The target was the nucleoside diphosphate kinase regulator.

Target sequence: METRTIYITEFDKKRLIQLIESHREMSNKKDHLSELENELLRAEIVSPKNVPPDVITMNSKVRIREVNSEKDIICELVFPNDADISKNKISILAPVGTALIGFKVGDIIEWNVPAGLKRFEVLEILYQPEAAGDFHL

Starting binder sequence: GREEILRRFREVFDKYGSPLADSYREIVEKALEENRDAAEDIIEQMKEYSDYDKNKYNMAEQLMEVLRS

In silico complex, binder last:
């Protein structure tokens, strides 16, 4: 696939670059984290007050659906310390988490796994901190 | 056999009971249909990419225990 260009808030970019740098040993070993860093460096930067409400930002709660599935998944994109698979809280450092950030409603995201490629459609943003005025999240 | 492994996998996944965990269940079970090594590779990747998600790490460890028992 061709490289993607995402929307990212300046606040999220700052925190994510710092997070990747603080985990440099892990980041260097995992291709998806190197790709995330590159995406952040080339991303279209927006202010938190101007980010479109249909873009997935950190701590957003989203509804997605696997292509060819009728079941929705409601999940949250979170920083690593808040991650919990039993509550559908996906770490930004996990491959599926890196696939979500910066995409918008209507987009198809791709999650590469050893057994193949899974594809999800972003159906809805249920909560975006920026749209709710929660600029500290 | 395979049926027993699948039953025990389901018991592990049911402990964590989320739609996201179900997506991993489908991937792991499909890989086991190919061969045991394929399933093991996926479970090891789940563990490697668990980050600070202790529930994901514990789930992957329990699945590996089933596969290796």
């Amino acid at each position: 696939m061709e490289t993607r260009t995402i929307y990212i808030t300046e606040f999220d970019k700052k925190r994510l670059i710092q997070l990747i740098e603080s985990h440099r040993e892990m980041s260097n070993k995992k291709d998806h984290l190197s790709e995330l860093e590159n995406e952040l460096l080339r991303a279209e930067i927006v202010s938190p007050k101007n980010v479109p409400p249909d873009v997935i930002t950190m701590n957003s709660k989203v509804r997605i659906r696997e292509v060819n599935s009728e079941k929705d998944i409601i999940c949250e994109l979170v920083f690593p310390n808040d991650a919990d698979i039993s509550k559908n809280k996906i770490s930004i450092l996990a491959p599926v988490g890196t696939a979500l950030i910066g995409f918008k409603v209507g987009d198809i995201i791709e999650w590469n796994v050893p057994a193949g490629l899974k594809r999800f459609e972003v159906l809805e943003i249920l909560y975006q901190p920026e749209a709710a005025g929660d600029f500290h999240l | 056999g395979r049926e027993e492994i699948l039953r025990r996998f389901r018991e592990v996944f049911d402990k964590y009971g989320s739609p996201l965990a179900d997506s991993y269940r489908e991937i792991v079970e499909k890989a086991l249909e190919e061969n045991r090594d394929a399933a093991e590779d996926i479970i090891e990747q789940m563990k490697e990419y668990s980050d600070y998600d202790k529930n994901k790490y514990n789930m992957a460890e329990q699945l590996m225990e089933v596969l290796r028992s």

All structures and binding outcomes described here were predicted by computation, and none was measured in an experiment.

Due to Q45Y, the substitution in the first design, the predicted interaction was reinforced. In helix 3 of the binder, Gln45 had only grazed the target's Val113 and Pro114, whereas Tyr45 packed against both. The aromatic ring probably covered this nonpolar patch well enough to outweigh a lost contact between binder Ile27 and target Trp111. This design became the parent sequence.

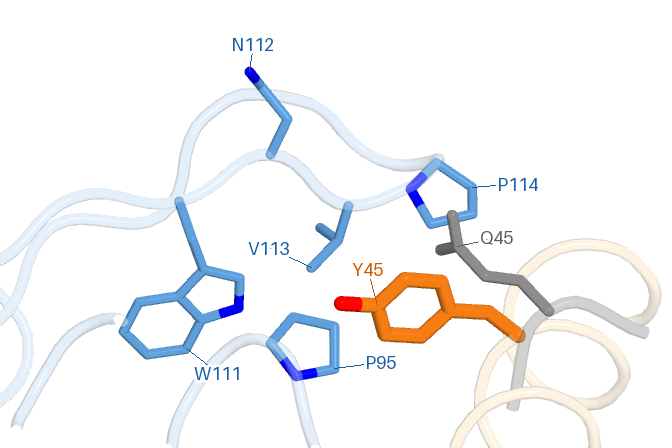
Q45Y near target Pro95, Trp111, Val113 and Pro114, with the old side chain in gray, the new one in orange and target residues in blue. The close-ups each come from a single predicted structure, whose polar contacts are dashed; the discussion ignores those that don't recur across predictions.

N55Y was expected to weaken the complex greatly. Asn55, in binder helix 4, had formed hydrogen bonds with Asp84 and Ser86 in a target loop. The variant could not be placed reliably on the target, so its contacts were unknown, but a bulky ring may have been unable to replace the short amide. Asn55 was retained.

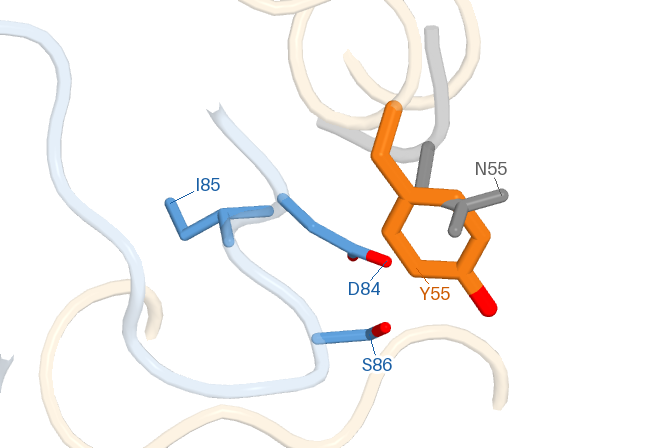
N55Y beside target Asp84, Ile85 and Ser86.

The I42A variant was predicted to be better able to bind the target. Ile42 in binder helix 3 had touched target Pro114 and Ala115, while alanine reached only Pro114. Elsewhere, binder Glu26 gained a salt bridge to target Lys118, binder Ile27 regained target Trp111, and binder Tyr45 exchanged target Val113 for Pro95, although contacts with target Lys30 were lost. The smaller side chain may have let the helices settle more favorably. I42A was carried forward.

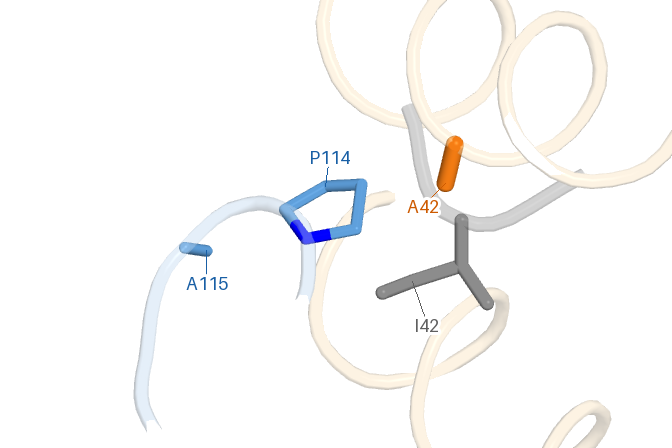
I42A beside target Pro114 and Ala115.

Against the parent sequence, Y52D was about equivalent in computed binding. Tyr52, in a binder loop, had rested on target Pro80 and Asn81, and aspartate kept only the proline contact. The salt bridge from binder Asp51 to target Lys29 also disappeared. These losses apparently cost little, suggesting that the ring was dispensable, but the substitution was not adopted.

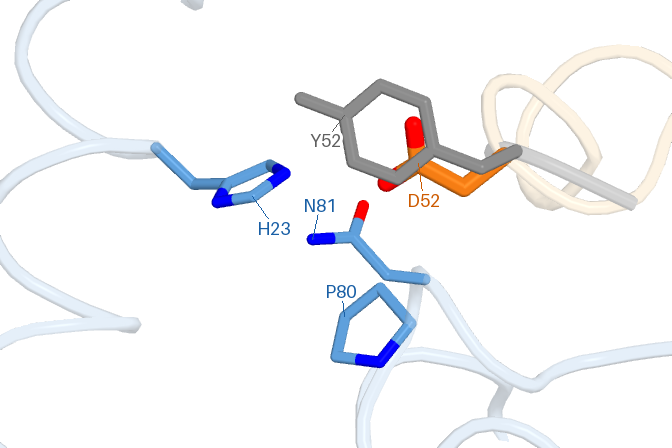
Y52D with target His23, Pro80 and Asn81.

With S23V+A38M, the modelled interaction was reinforced. In binder helix 2, Val23 packed against target Trp111, Lys118 and Phe120, which serine had only brushed. In helix 3, Met38 reached target Pro114 and Ala115, whereas alanine had made no lasting contact. Both substitutions plausibly buried more nonpolar surface, although their contributions could not be separated. Both entered the parent sequence.

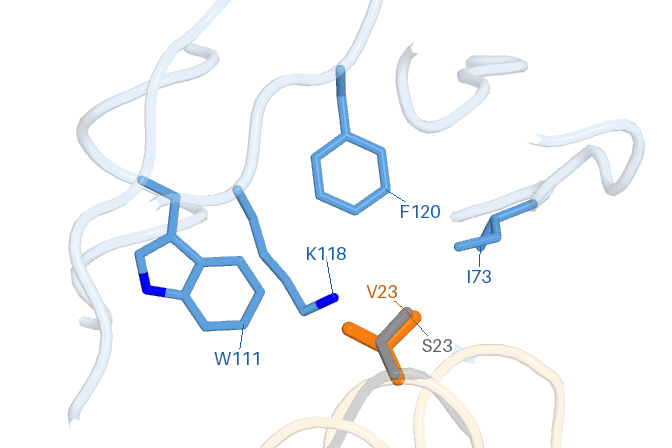
S23V among target Ile73, Trp111, Lys118 and Phe120.

L20W was expected to leave the strength of the complex essentially unchanged. Leu20 in binder helix 2 had lain against target Ile85, Asn88 and Ile90, with a hydrogen bond from its backbone to Asn88. Tryptophan preserved these contacts and extended to target Ile73, Val96 and Trp111. Losses elsewhere, including that of binder Asp53 packing against target Ile85, may have offset the wider coverage. Leu20 was kept.

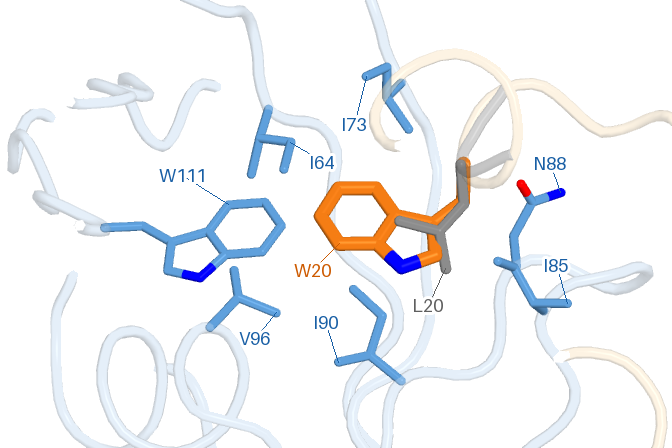
L20W among target Ile73, Ile85, Asn88, Ile90, Val96 and Trp111.

The D53F variant was predicted to be far less able to bind. From its binder loop, Asp53 had contacted target Ala83, Asp84 and Ile85 and formed hydrogen bonds to the backbone of the latter two. Phenylalanine, whose side chain cannot make such bonds, found no stable contact. The bonds therefore seemed to matter more than any repulsion from target Asp84, and Asp53 stayed.

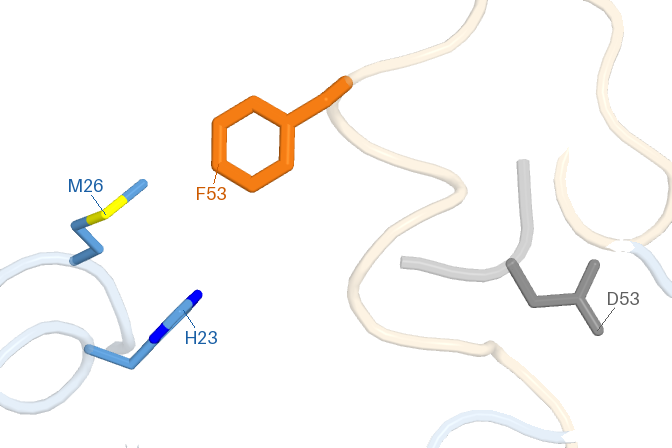
D53F with target His23 and Met26, with the old binder superimposed on the new pose.

Relative to the parent sequence, S18V gave weaker predicted binding and was set aside. Ser18, in the loop before binder helix 2, had touched target Ser86 and formed a hydrogen bond to the backbone of target Ile85. Valine kept the Ser86 contact but lacked a hydroxyl for the bond. That loss, together with reduced packing by binder Leu20 and Ala21, probably explained the decline.

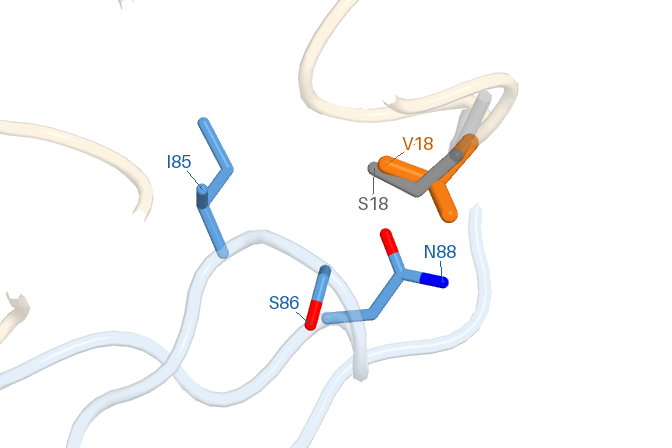
S18V beside target Ile85, Ser86 and Asn88.

Due to Y24V, the computed interaction was undermined. Tyr24 in binder helix 2 had spanned target Ile85 and Trp111, whereas valine scarcely reached Ile85. The adjacent binder Val23 also lost its contact with Trp111. A large side chain appeared necessary to bridge these two hydrophobic residues, and Tyr24 was retained.

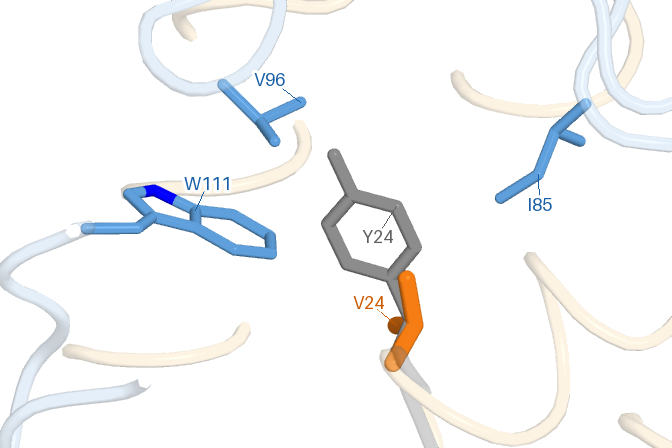
Y24V with target Ile85, Val96 and Trp111.

D53P was expected to weaken the complex severely. Proline made no persistent contact with the target, giving up the packing and hydrogen bonds of binder Asp53 along target Ala83 to Ile85. It may also have distorted the binder loop, but the similar result with phenylalanine pointed to the missing carboxylate as a shared cause. The parent sequence was unchanged.

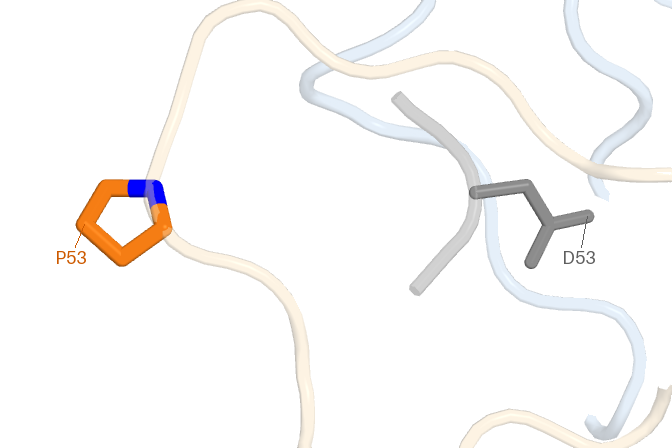
D53P with the old binder superimposed on the new pose and no target residue near enough to be drawn.

The S18D variant was modelled as far less able to bind and was dropped. Aspartate touched target Ile85 but did not reproduce the hydrogen bond from binder Ser18 to that residue's backbone. Binder Leu20 also lost its packing against target Ile85 and Asn88 and its hydrogen bond to Asn88. As with valine, losing the serine bond probably mattered, and a charge against a nonpolar side chain may have added to the cost.

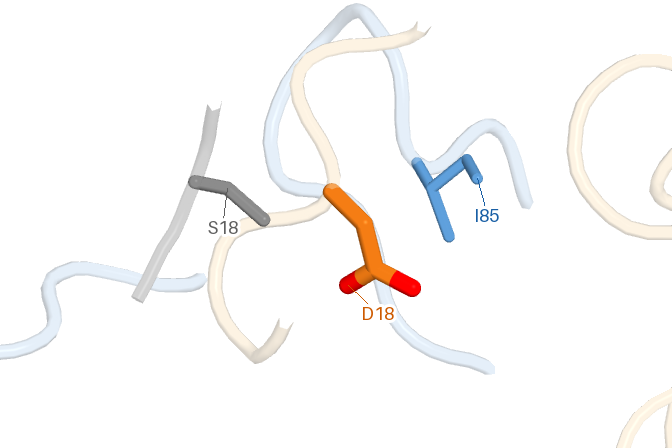
S18D beside target Ile85, with the old binder superimposed on the new pose.

Compared with the parent sequence, A21W+M38V was far weaker in predicted binding. Trp21 in binder helix 2 contacted target Ile85, as alanine had, while nearby binder Pro19 lost target Ile73. In helix 3, Val38 only skimmed target Ala115, where methionine had covered both Pro114 and Ala115. Crowding at position 21, shorter reach at position 38, or both could have been responsible. Neither substitution was kept.

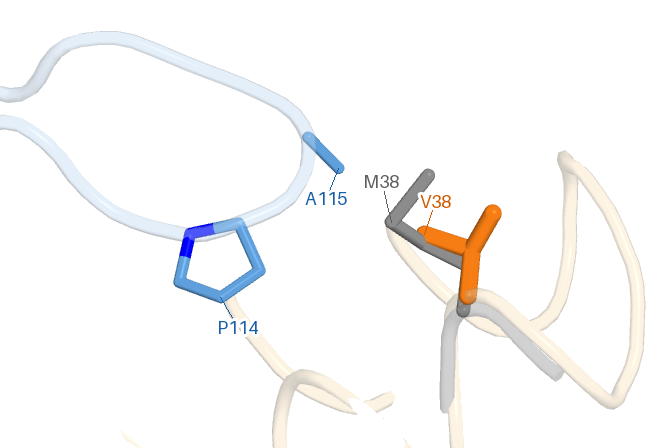
M38V near target Pro114 and Ala115.

L20Y was expected to leave the complex about as stable as before. Tyrosine maintained the contacts of binder Leu20, including the backbone hydrogen bond, and added target Val96, while binder Met38 lost target Pro114. Together with L20W, this suggested that the site accepted aromatic rings but was already adequately filled by leucine, which was retained.

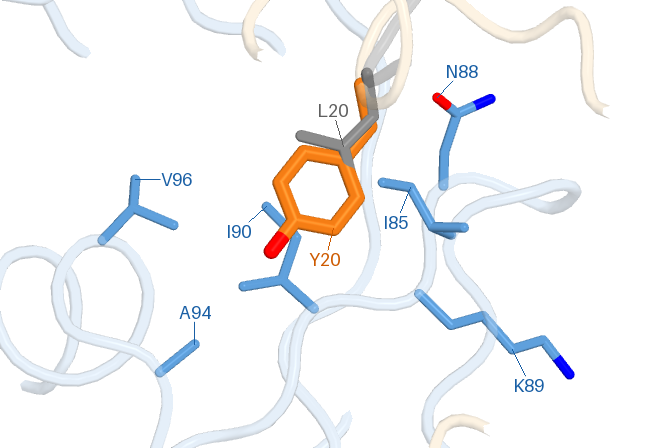
L20Y among target Ile85, Asn88, Ile90 and Val96.

The I27Y+Y49L variant was predicted to be much less able to bind. Ile27 in binder helix 2 had packed against target Trp111, Val113 and Lys118, and Tyr49 in helix 3 against target Lys29, His32 and Pro95. No dependable arrangement of the new complex emerged, so contacts could not explain the result or assign it to either substitution. Both were discarded.

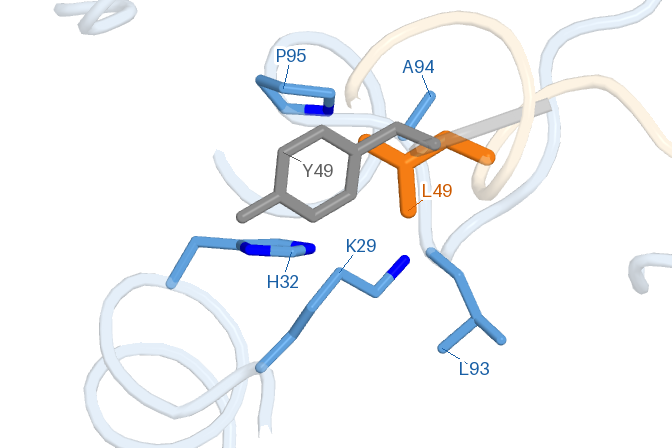
Y49L with target Lys29, His32, Leu93 and Pro95.

Due to S18N+D53P, the modelled interaction was severely undermined. In the binder loops, Asn18 made only glancing contact with target Ile85, Ser86 and Asn88, and Pro53 had no consistent partner. Both positions thus lost their hydrogen bonds to the backbone of target Ile85. Because D53P alone had already caused a large decline, the effect of S18N remained uncertain. The pair was not adopted.

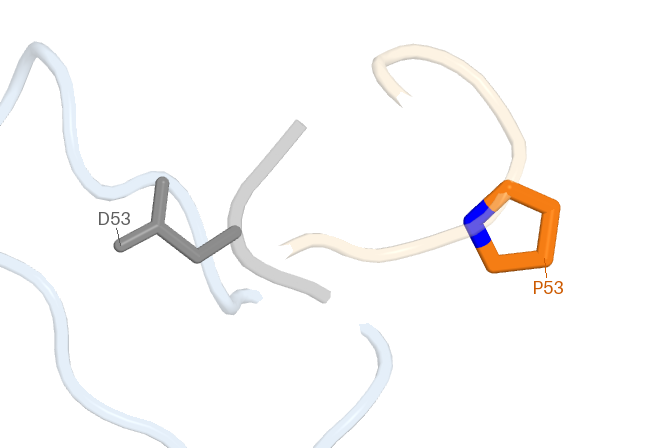
D53P in the S18N+D53P design, with the old binder superimposed on the new pose and no target residue within drawing range.

Against the parent sequence, Y45W gave weaker computed binding. In the parent, binder Tyr45 lay against target Pro95 and Pro114 and formed hydrogen bonds with target Trp111 and the backbone of Asn112. Tryptophan packed against target Trp111, Val113 and Pro114 but made neither bond. Tyrosine was kept, its advantage probably lying in the combination of a ring and a hydroxyl.

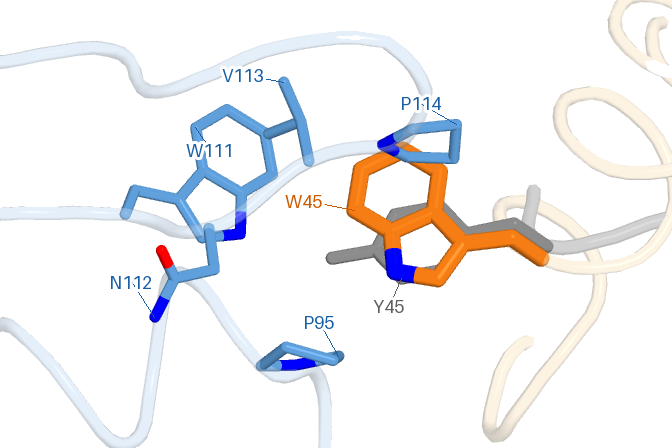
Y45W among target Pro95, Trp111, Asn112, Val113 and Pro114.

With K56I, the predicted interaction was greatly undermined. Lysine and isoleucine at this position in binder helix 4 both touched target Ile85, so the local contacts did not explain the decline. Farther away, binder Met38, Tyr45 and Tyr52 lost target Ala115, Pro95 and Asn81, respectively, possibly reflecting a shift of the whole binder. Lys56 was retained.

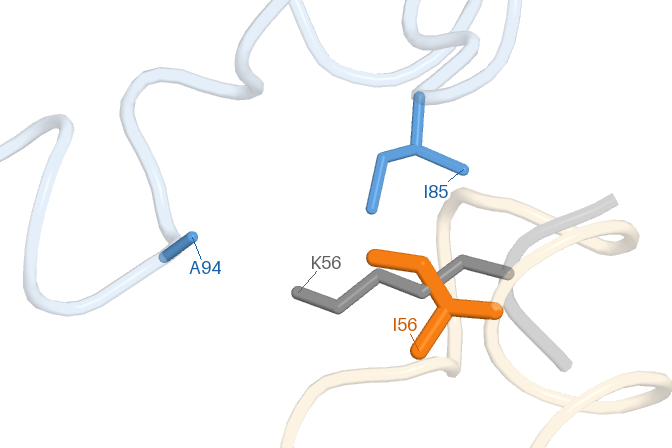
K56I with target Ile85 and Ala94.

The best design overall carried S23V+A38M+I42A+Q45Y. It was predicted to bind far better than the starting sequence, and its interface was modelled with confidence.

Final binder sequence: GREEILRRFREVFDKYGSPLADVYREIVEKALEENRDMAEDAIEYMKEYSDYDKNKYNMAEQLMEVLRS

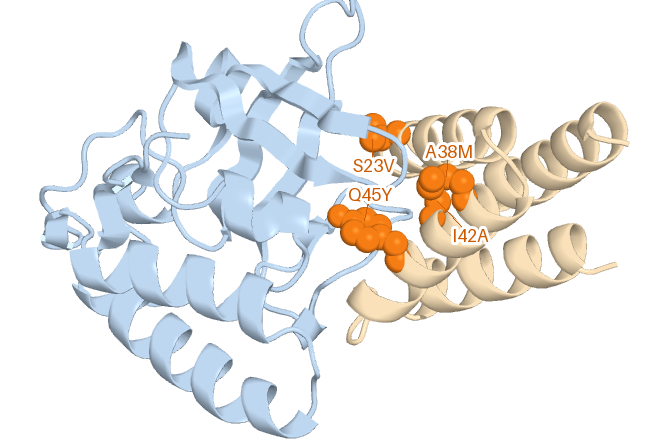
The whole final complex, with the target in pale blue, the binder in pale orange and the side chains that differ from the start as orange spheres.

Taken together, the predictions favored a binder that paired hydrogen bonds to the target's Asp84 to Ser86 loop with nonpolar packing around target Ile85, Trp111 and Pro114. The hydrogen bonds came from short polar side chains at binder Ser18, Asp53 and Asn55. The preferred packing used binder Tyr24 as a bridge, Tyr45 for both its ring and its hydroxyl, a small alanine at position 42, and the jointly tested hydrophobic pair Val23 and Met38. Binder position 20 tolerated aromatic rings and position 52 tolerated aspartate, without benefit.

The predictions disfavored valine or aspartate at binder position 18, phenylalanine or proline at 53, tyrosine at 55, valine at 24, tryptophan at 45 and isoleucine at 56. They also disfavored A21W+M38V and I27Y+Y49L, although that evidence applied only to the pairs. Added bulk was not favored wherever it cost the substituted residue its hydrogen bonds to the target.